Computed Effects of Sequence Changes in a Nanobody Against a Squalene/Phytoene Synthase Family Protein

The target was a squalene/phytoene synthase family protein from Burkholderiaceae, possibly one domain of a longer chain. Enzymes of this family typically join two prenyl diphosphates in the synthesis of sterol and carotenoid precursors. The site considered here was mostly helical, with a short loop at L28 and P29. It combined nonpolar residues such as F21, V27, M32, V36, I125 and L129 with polar ones such as S20, T24 and S124, and it carried charge at R44, D47, D51 and D118.

The binder was a nanobody, a single antibody domain that usually contacts its target through three variable loops, CDR1, CDR2 and CDR3. Both chains were numbered sequentially from their first residue, not by an antibody scheme. Every structure and every outcome described here was calculated; none was measured. Each round was compared with the baseline, the best design up to that point.

Target sequence: MRDPARAFLLGPLLKGVSRSFYLTLRVLPAGMRDPVGLAYLLARAADTIADTPLIEPALRLRMLLTLRAHVNNDEYDRGPLREIVGQLAAQQQQSDERRLLESLEPALAILQQLGERDREAVRSIVSTLTRGMEFD
Starting binder sequence: QVQLQESGGGLVQAGGSLRLSCAASGSTDGIFLMGWYRQAPGKQRELVAAIVLGFYTDYANSVKGRFTISRDNAANTVYLQMNSLKPEDTAVYYCNVNSLNSRLEETEYWGQGTQVTVSS

Backbone model:
């Protein structure tokens, strides 16, 4: 039986937030689809945080750094992440962006399920894609 | 905008080797996927090899074990080392680059193509 959370995150949710990139992802070899797709989801979540205008800039930066810490560390306290979800998800006008923020814990769980090579790759891709978002 | 400059094609006898190069310039910060496609006369363009930020490489089955993709991050250049070439490898080879901007919007870029001809 396939993991339903993984199937939702890397299928309908990813499609909902990634339009043209989803088509590119589908033509990639199967070995890189899930890691690259997960990296995009996590980067999109960071972009959603950076673009949330109703949150003070200092708080947005703290939330971005918190998300990066959760992506980059094997062990972490999930309290700060839940705080991010609680503060931001209700403020999203787009249902897919709200679902994305609400799915951060499941997404990070998938990251921990990957083999070490894939997890390192996701972390590097997320770092590359989120470079510069701190200056928003 | 990303500009692509391809080089390294040519004529080679079966069993020989060639190395293709594709240098990316311009707005290269968002490049995450680089690769090579090829198109033989009368056939559809097909993926040959791809590399994601140096972490993932993958190959068409027909070239596995013979071709190697690599990337020089400092030079923003991707290479395709083609060994044990066969007449079936004859095609125009195209560099392909996918870039994501700061809003994570994708833009795809293609090189002009370089001819590889493998004689029997």
């Amino acid at each position: 039986m396939r993991d339903p959370a993984r199937a939702f995150l890397l299928g309908p949710l990813l499609k909902g937030v990634s339009r043209s990139f989803y088509l590119t992802l589908r033509v990639l070899p199967a070995g890189m689809r899930d890691p690259v797709g997960l990296a995009y989801l996590l980067a999109r979540a960071a972009d959603t945080i950076a673009d949330t205008p109703l949150i003070e800039p200092a708080l947005r930066l703290r939330m971005l750094l918190t998300l990066r810490a959760h992506v980059n560390n094997d062990e972490y306290d999930r309290g700060p992440l839940r705080e991010i979800v609680g503060q931001l998800a209700a403020q999203q006008q787009q249902s897919d962006e709200r679902r994305l923020l609400e799915s951060l814990e499941p997404a990070l769980a998938i990251l921990q399920q990957l083999g070490e090579r894939d997890r390192e790759a996701v972390r590097s891709i997320v770092s590359t894609l989120t470079r510069g978002m701190e200056f928003d | 905008q990303v500009q692509l400059q391809e080089s390294g094609g040519g004529l080679v006898q079966a069993g020989g080797s060639l190395r293709l190069s594709c240098a990316a310039s311009g707005s290269t910060d968002g490049i995450f996927l680089m690769g090579w496609y090829r198109q033989a006369p009368g056939k559809q363009r097909e993926l040959v090899a791809a590399i994601v930020l140096g972490f993932y490489t993958d190959y068409a089955n027909s070239v596995k074990g013979r071709f190697t993709i690599s990337r020089d991050n400092a030079a923003n250049t991707v290479y395709l080392q083609m060994n044990s070439l066969k007449p079936e490898d004859t095609a125009v080879y195209y560099c392909n680059v996918n870039s994501l901007n700061s809003r994570l919007e994708e833009t795809e870029y293609w090189g002009q193509g370089t001819q590889v001809t493998v004689s029997s």

The starting design, the first baseline, had no reliably modelled binding pose, so its contacts could not be read.

Round 1 made the swap D29E in CDR1 of the binder. D29E was predicted to have no effect on binding, and the baseline stayed as it was. Neither version gave a pose firm enough to show contacts. Both side chains are negatively charged and differ by one carbon in length, which may be why the result barely moved.

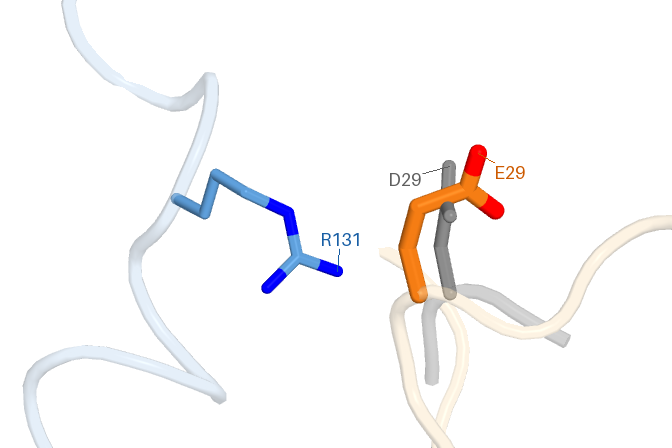
Close-up of D29E with target residue R131; the old side chain is gray, the new one orange and the target blue. Each close-up shows one of several predicted models, with close polar atoms joined by dashes; the description keeps to bonds found in a majority of the models.

Round 2 made the swap L100V in CDR3. The L100V variant should, by prediction, bind the target less tightly than the baseline, which was kept. Valine is nonpolar like leucine but smaller, so a loss of nonpolar surface is a possible reason. With no dependable pose before or after, no contact could confirm it.

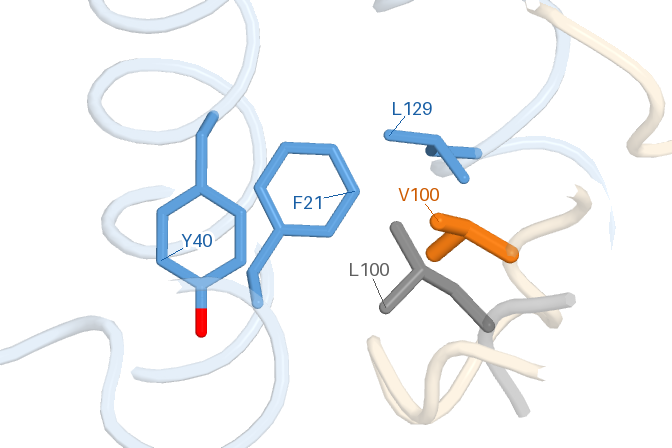
Close-up of L100V with target residues F21, Y40 and L129.

Round 3 made two swaps in CDR3, L104Y and E106G. Summary for L104Y with E106G: a predicted setback, and neither was carried forward. One swap put a larger aromatic ring in place of leucine, and the other removed a charged side chain altogether. The pose remained uncertain, and the round could not say which change mattered.

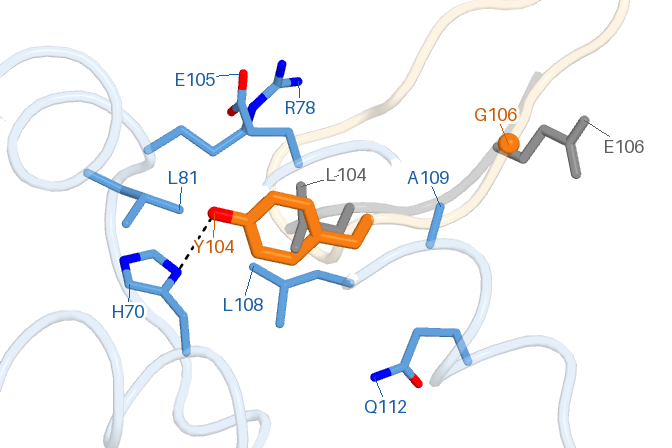
Close-up of L104Y and E106G, the old binder laid onto the new pose, with target residues H70, R78, L81, E105, L108, A109 and Q112.

Round 4 paired V52Y in CDR2 with L104W in CDR3. Together, V52Y and L104W were predicted to weaken binding, so the baseline did not change. Both swaps replaced an aliphatic side chain with a much bulkier aromatic one, and added bulk may have been poorly tolerated. No trustworthy contacts were available to test that, or to separate the two.

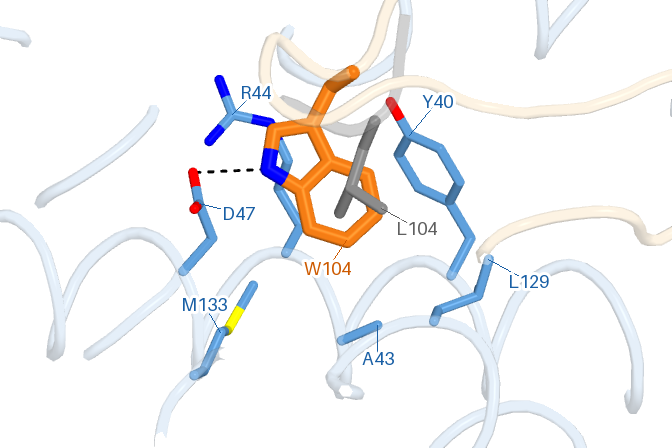
Close-up of L104W with target residues Y40, A43, R44, D47, L129 and M133.

Round 5 made the swaps L100Y and E106W, both in CDR3. The L100Y, E106W variant should, according to the model, bind the target less tightly than the baseline, which again stood. Two large rings entered the same loop, one of them replacing a negative charge. The contacts were too uncertain to explain the loss or assign it to either position.

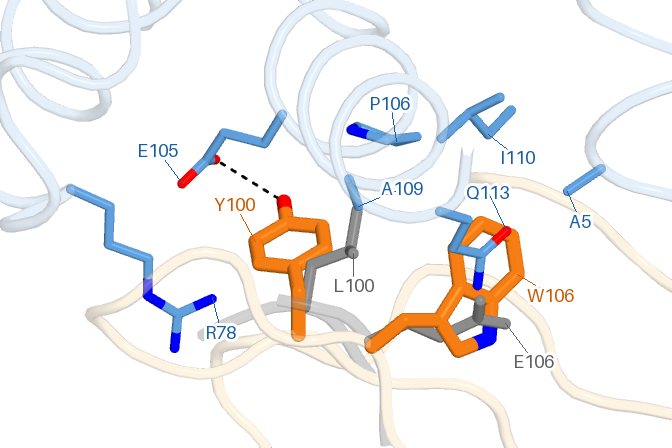
Close-up of L100Y and E106W, the old binder laid onto the new pose, with target residues A5, R78, E105, P106, A109, I110 and Q113.

Round 6 made the swaps R103S and E105K, also in CDR3. Summary for R103S with E105K: an expected setback, and the baseline was retained. The first removed a positive charge and the second turned a negative charge into a positive one. That rearranged the loop's charge, a plausible source of the loss, but no firm pose showed what either residue faced.

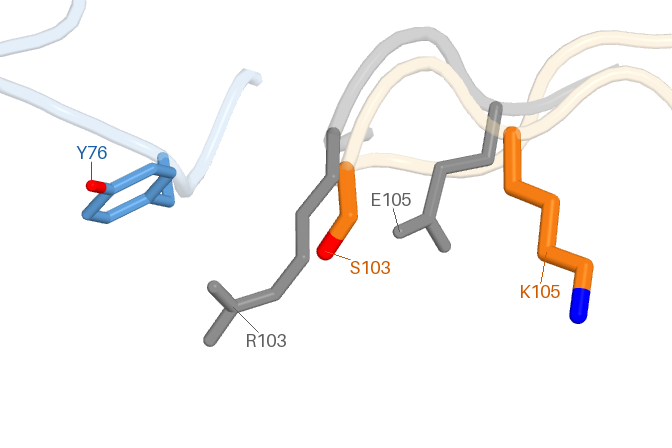
Close-up of R103S and E105K, the old binder laid onto the new pose, with target residue Y76.

Round 7 made the swap L100K in CDR3. L100K was predicted to weaken binding, and leucine stayed in the baseline. Lysine is long and positively charged where leucine is nonpolar, so a nonpolar environment at this position would account for the result. That remained an inference, since neither model settled on a dependable pose.

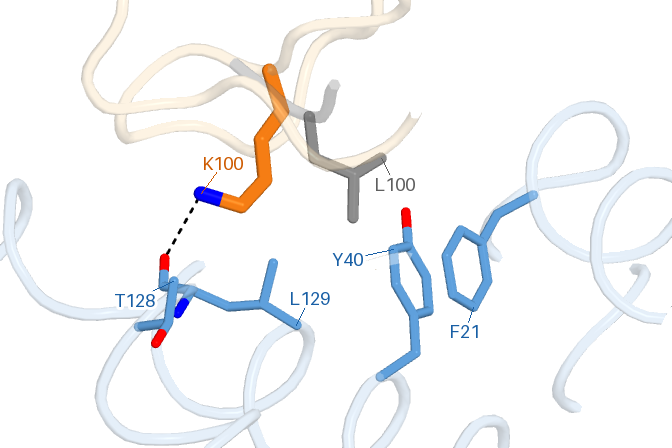
Close-up of L100K with target residues F21, Y40, T128 and L129.

Round 8 paired F55E in CDR2 with E106V in CDR3. The F55E, E106V variant should, by calculation, bind the target less tightly than the baseline, which was left unchanged. One swap exchanged an aromatic ring for a negative charge, while the other exchanged a negative charge for a small nonpolar group. Their effects could not be separated, and no contacts could be read.

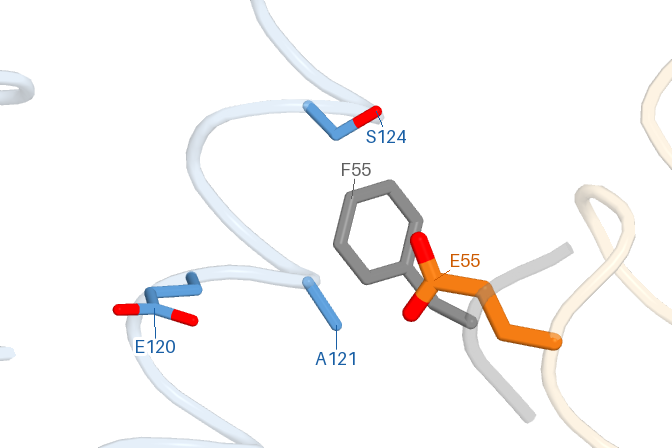
Close-up of F55E with target residues E120, A121 and S124.

Round 9 made the swap F32V in CDR1. Summary for F32V: a predicted improvement, and V32 entered the baseline. The new model had a usable pose, in which V32 packed against the target's L129. The contacts of F32 had been unreadable, so no direct comparison was possible, but a smaller nonpolar side chain may simply have fitted better beside L129.

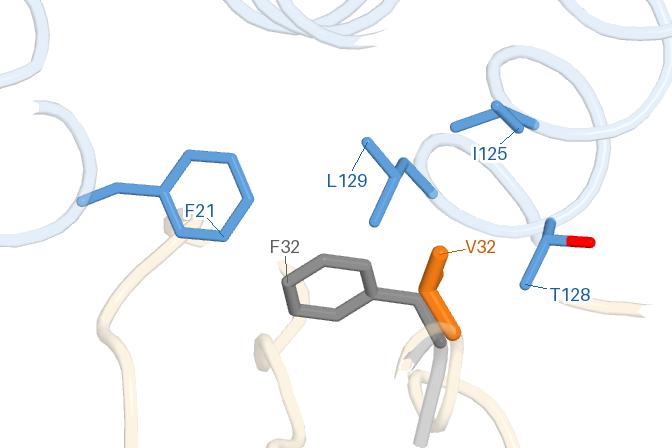
Close-up of F32V with target residues F21, I125, T128 and L129.

Round 10 made the swap L104I in CDR3. L104I was predicted to weaken binding, and it was not kept. In the baseline, L104 packed against the target's Y40, A43, R44, L129 and M133, and its backbone hydrogen-bonded to Y40. With I104 the pose was no longer reliable. Isoleucine is as nonpolar as leucine and the same size, so the shape of the side chain probably mattered.

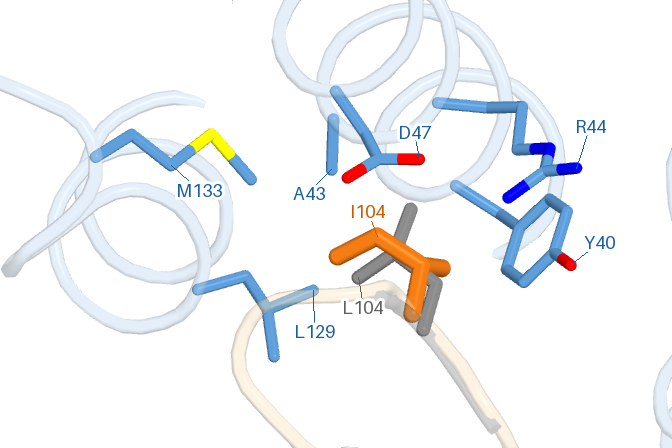
Close-up of L104I with target residues Y40, A43, R44, D47, L129 and M133.

Round 11 made the swap L104A at the same position. The L104A variant should, by prediction, bind the target less tightly than the baseline, so L104 remained. It started from the same packing on Y40, A43, R44, L129 and M133, and again the variant gave no dependable pose. Alanine has far less nonpolar surface to offer those residues, which probably contributed.

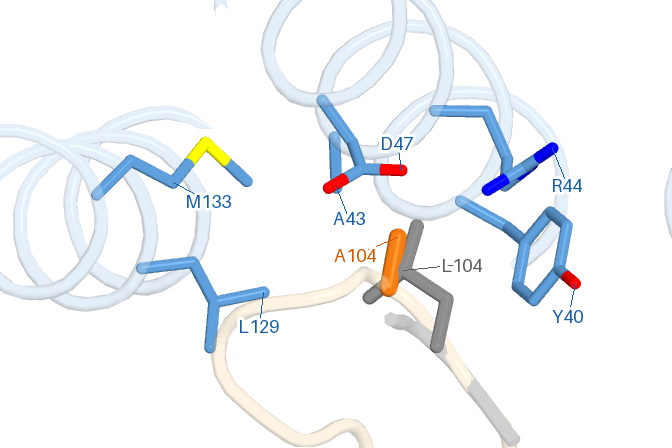
Close-up of L104A with target residues Y40, A43, R44, D47, L129 and M133.

Round 12 paired D29V in CDR1 with F55W in CDR2. Summary for D29V with F55W: a large predicted setback, and the baseline held. D29 had made only slight contact with the target's T128 and R131. F55 had packed against E120, A121 and S124, with a backbone hydrogen bond to R117. Neither new residue had a readable contact. Tryptophan's extra bulk may have disturbed the packing at 55, but the pair was never split.

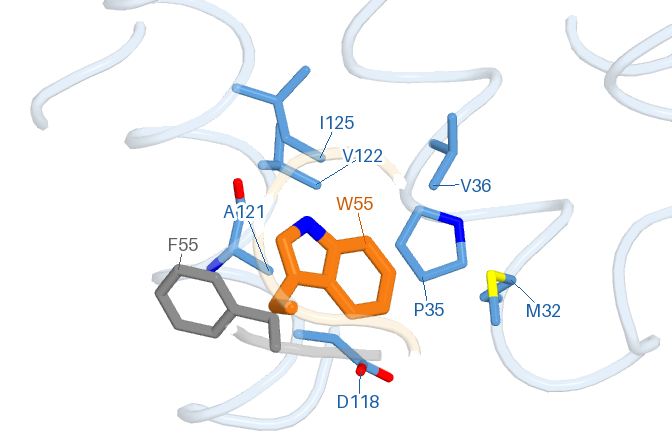
Close-up of F55W, the variant laid onto the earlier design's pose, with target residues M32, P35, V36, D118, A121, V122 and I125.

Round 13 made the swap E106S in CDR3. E106S was predicted to improve binding by a large margin, and S106 joined the baseline. E106 had packed against the target's F21 and hydrogen-bonded to T24; S106 kept the packing and hydrogen-bonded to S20 instead. Elsewhere, L33 and L47 gained packing on L28, and L47 also reached P29, while F55 lost its backbone bond to R117. A small, uncharged polar side chain seemed to suit this spot better than a charged one.

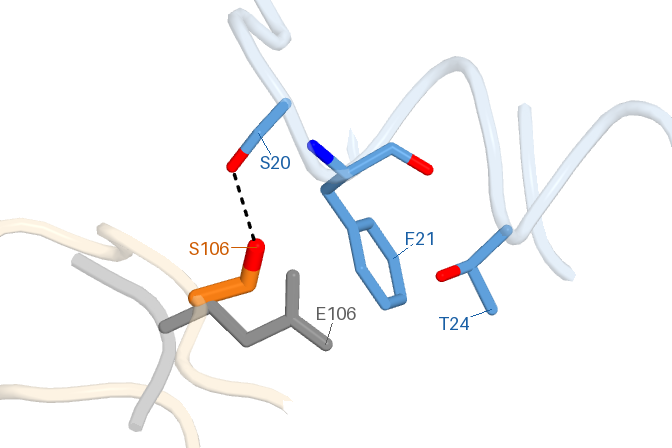
Close-up of E106S with target residues S20, F21 and T24.

Round 14 paired V32M in CDR1 with D58W in CDR2. The V32M, D58W variant should, according to the model, bind the target far less tightly than the baseline, which was kept. The binder's residue 32 shifted its packing from the target's L129 to F21. D58 had packed against P29, G31 and the target's M32, and its side chain had hydrogen-bonded to the backbone of G31 and M32. W58 packed only on P29 and M32. The lost hydrogen bonds may have contributed, but the two swaps could not be told apart.

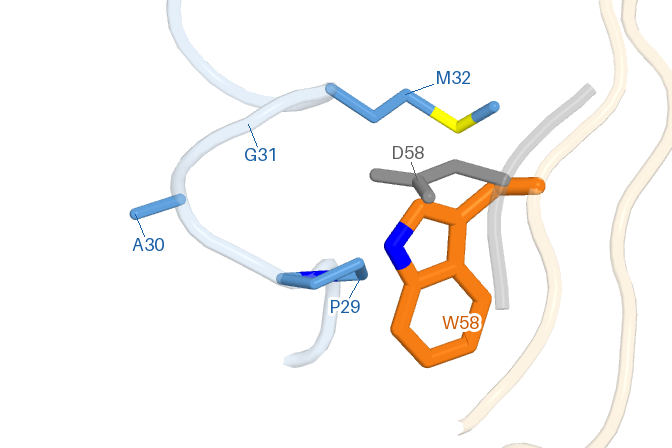
Close-up of D58W with target residues P29, A30, G31 and M32.

Round 15 paired L53T in CDR2 with N98D in CDR3. Summary for L53T with N98D: a large expected setback, and neither was adopted. L53 had packed against the target's I125 and T128, whereas T53 reached only I125. N98 had packed against F21 and hydrogen-bonded to T24; D98 kept the bond but packed on T24 instead of F21. Less nonpolar contact at both positions is a likely reason, with no way to divide it between them.

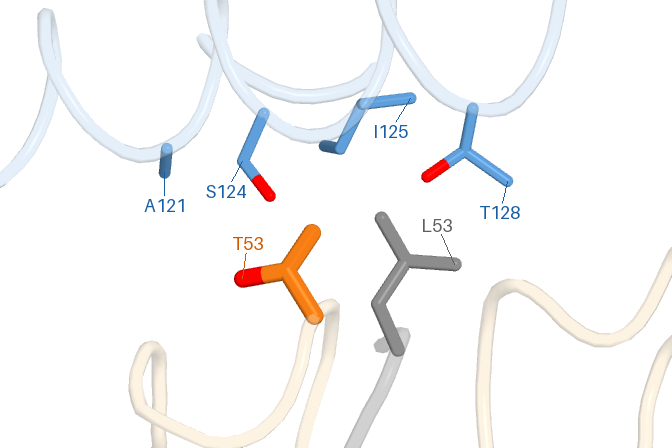
Close-up of L53T with target residues A121, S124, I125 and T128.

Round 16 paired T57Q in CDR2 with L100V in CDR3. Together, T57Q and L100V were predicted to weaken binding severely, and the baseline stayed in place. T57 had offered a backbone hydrogen bond to the target's R117, and L100 had packed against F21, Y40 and L129. The variant had no reliable pose. Valine's smaller nonpolar surface may have cost packing, in keeping with the earlier result for L100V alone, but the share due to T57Q was unknown.

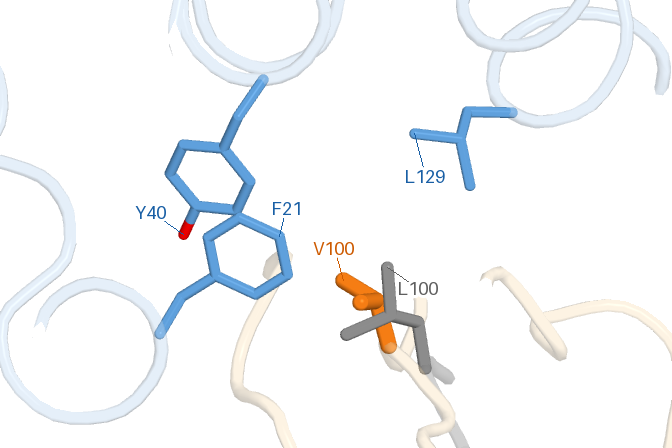
Close-up of L100V with target residues F21, Y40 and L129.

Round 17 made two neighbouring swaps in CDR2, D58G and Y59T. The D58G, Y59T variant should, by calculation, bind the target more tightly than the baseline, and it became the new one. Position 58 lost its hydrogen bonds and most of its packing, keeping slight contact with P29 and the target's M32, while residue 59 touched P29 only lightly before and after. L33 gained packing on F21, V52 on V36 and F55 on I125. Other contacts were lost: V52 with M32, Y56 packing on D118, and N98's hydrogen bond to T24. The local contacts did not explain the gain, and the swaps were not tested apart.

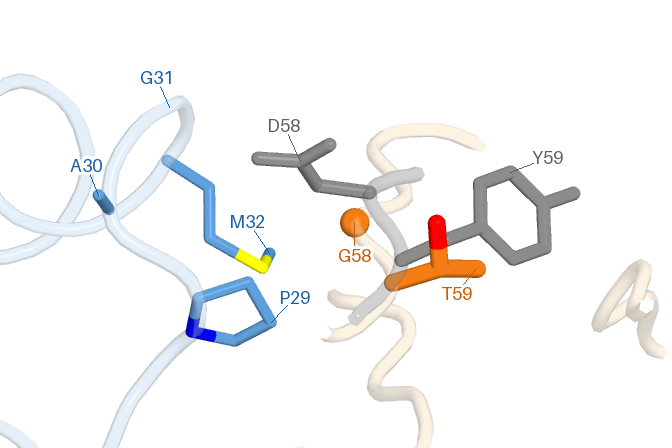
Close-up of D58G and Y59T with target residues P29, A30, G31 and M32.

The best design overall was the product of round 17, carrying F32V, D58G, Y59T and E106S. It was predicted to bind far better than the starting design, with a confidently modelled interface.

Final binder sequence: QVQLQESGGGLVQAGGSLRLSCAASGSTDGIVLMGWYRQAPGKQRELVAAIVLGFYTGTANSVKGRFTISRDNAANTVYLQMNSLKPEDTAVYYCNVNSLNSRLESTEYWGQGTQVTVSS

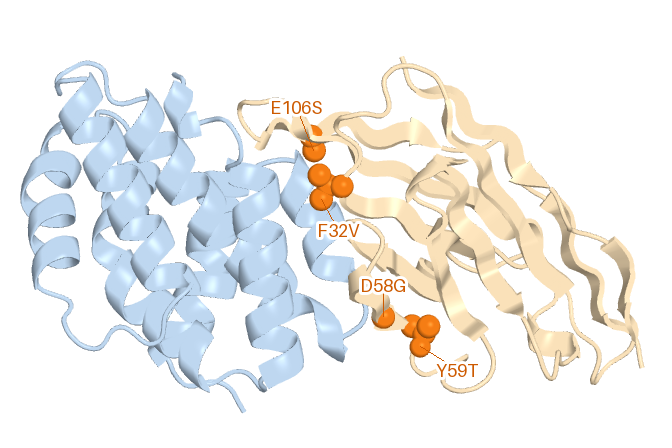
The whole final complex, target pale blue and binder pale orange, with the side chains that differ from the start as orange spheres.

Taken together, the predictions favored a binder that fills this site with well-fitted nonpolar side chains and places charge sparingly. In CDR3, leucine was preferred at 100, where it packed on F21, Y40 and L129; valine and lysine each did worse alone. Leucine was also preferred at 104, against Y40, A43, R44, L129 and M133. Isoleucine and alanine both failed there alone, so both size and shape appeared to count.

At 106, a small polar serine beside S20 and F21 was strongly favored over glutamate. Glycine, tryptophan and valine appeared there only in losing pairs, so their own effects stayed open. R103 formed salt bridges with D47 and D51 in the final model, despite lying close to the like-charged R44. Keeping a positive charge there looks sensible, though R103S was tried only with E105K.

In CDR1, valine at 32 was favored over phenylalanine beside L129; methionine lost only in company with D58W. In CDR2, L53 and F55 supplied nonpolar contact around A121, S124, I125 and T128, and their replacements lost only in pairs. Y56 added packing around M32, P35 and V36 and a hydrogen bond to D118, but was never varied. L33 and L47 covered the L28 area, also untested. Position 58 tolerated glycine when paired with Y59T, so a side chain there seemed dispensable, even one with hydrogen bonds. The swaps to avoid first, on these predictions, are a smaller or charged residue at 100 and any tested replacement of leucine at 104.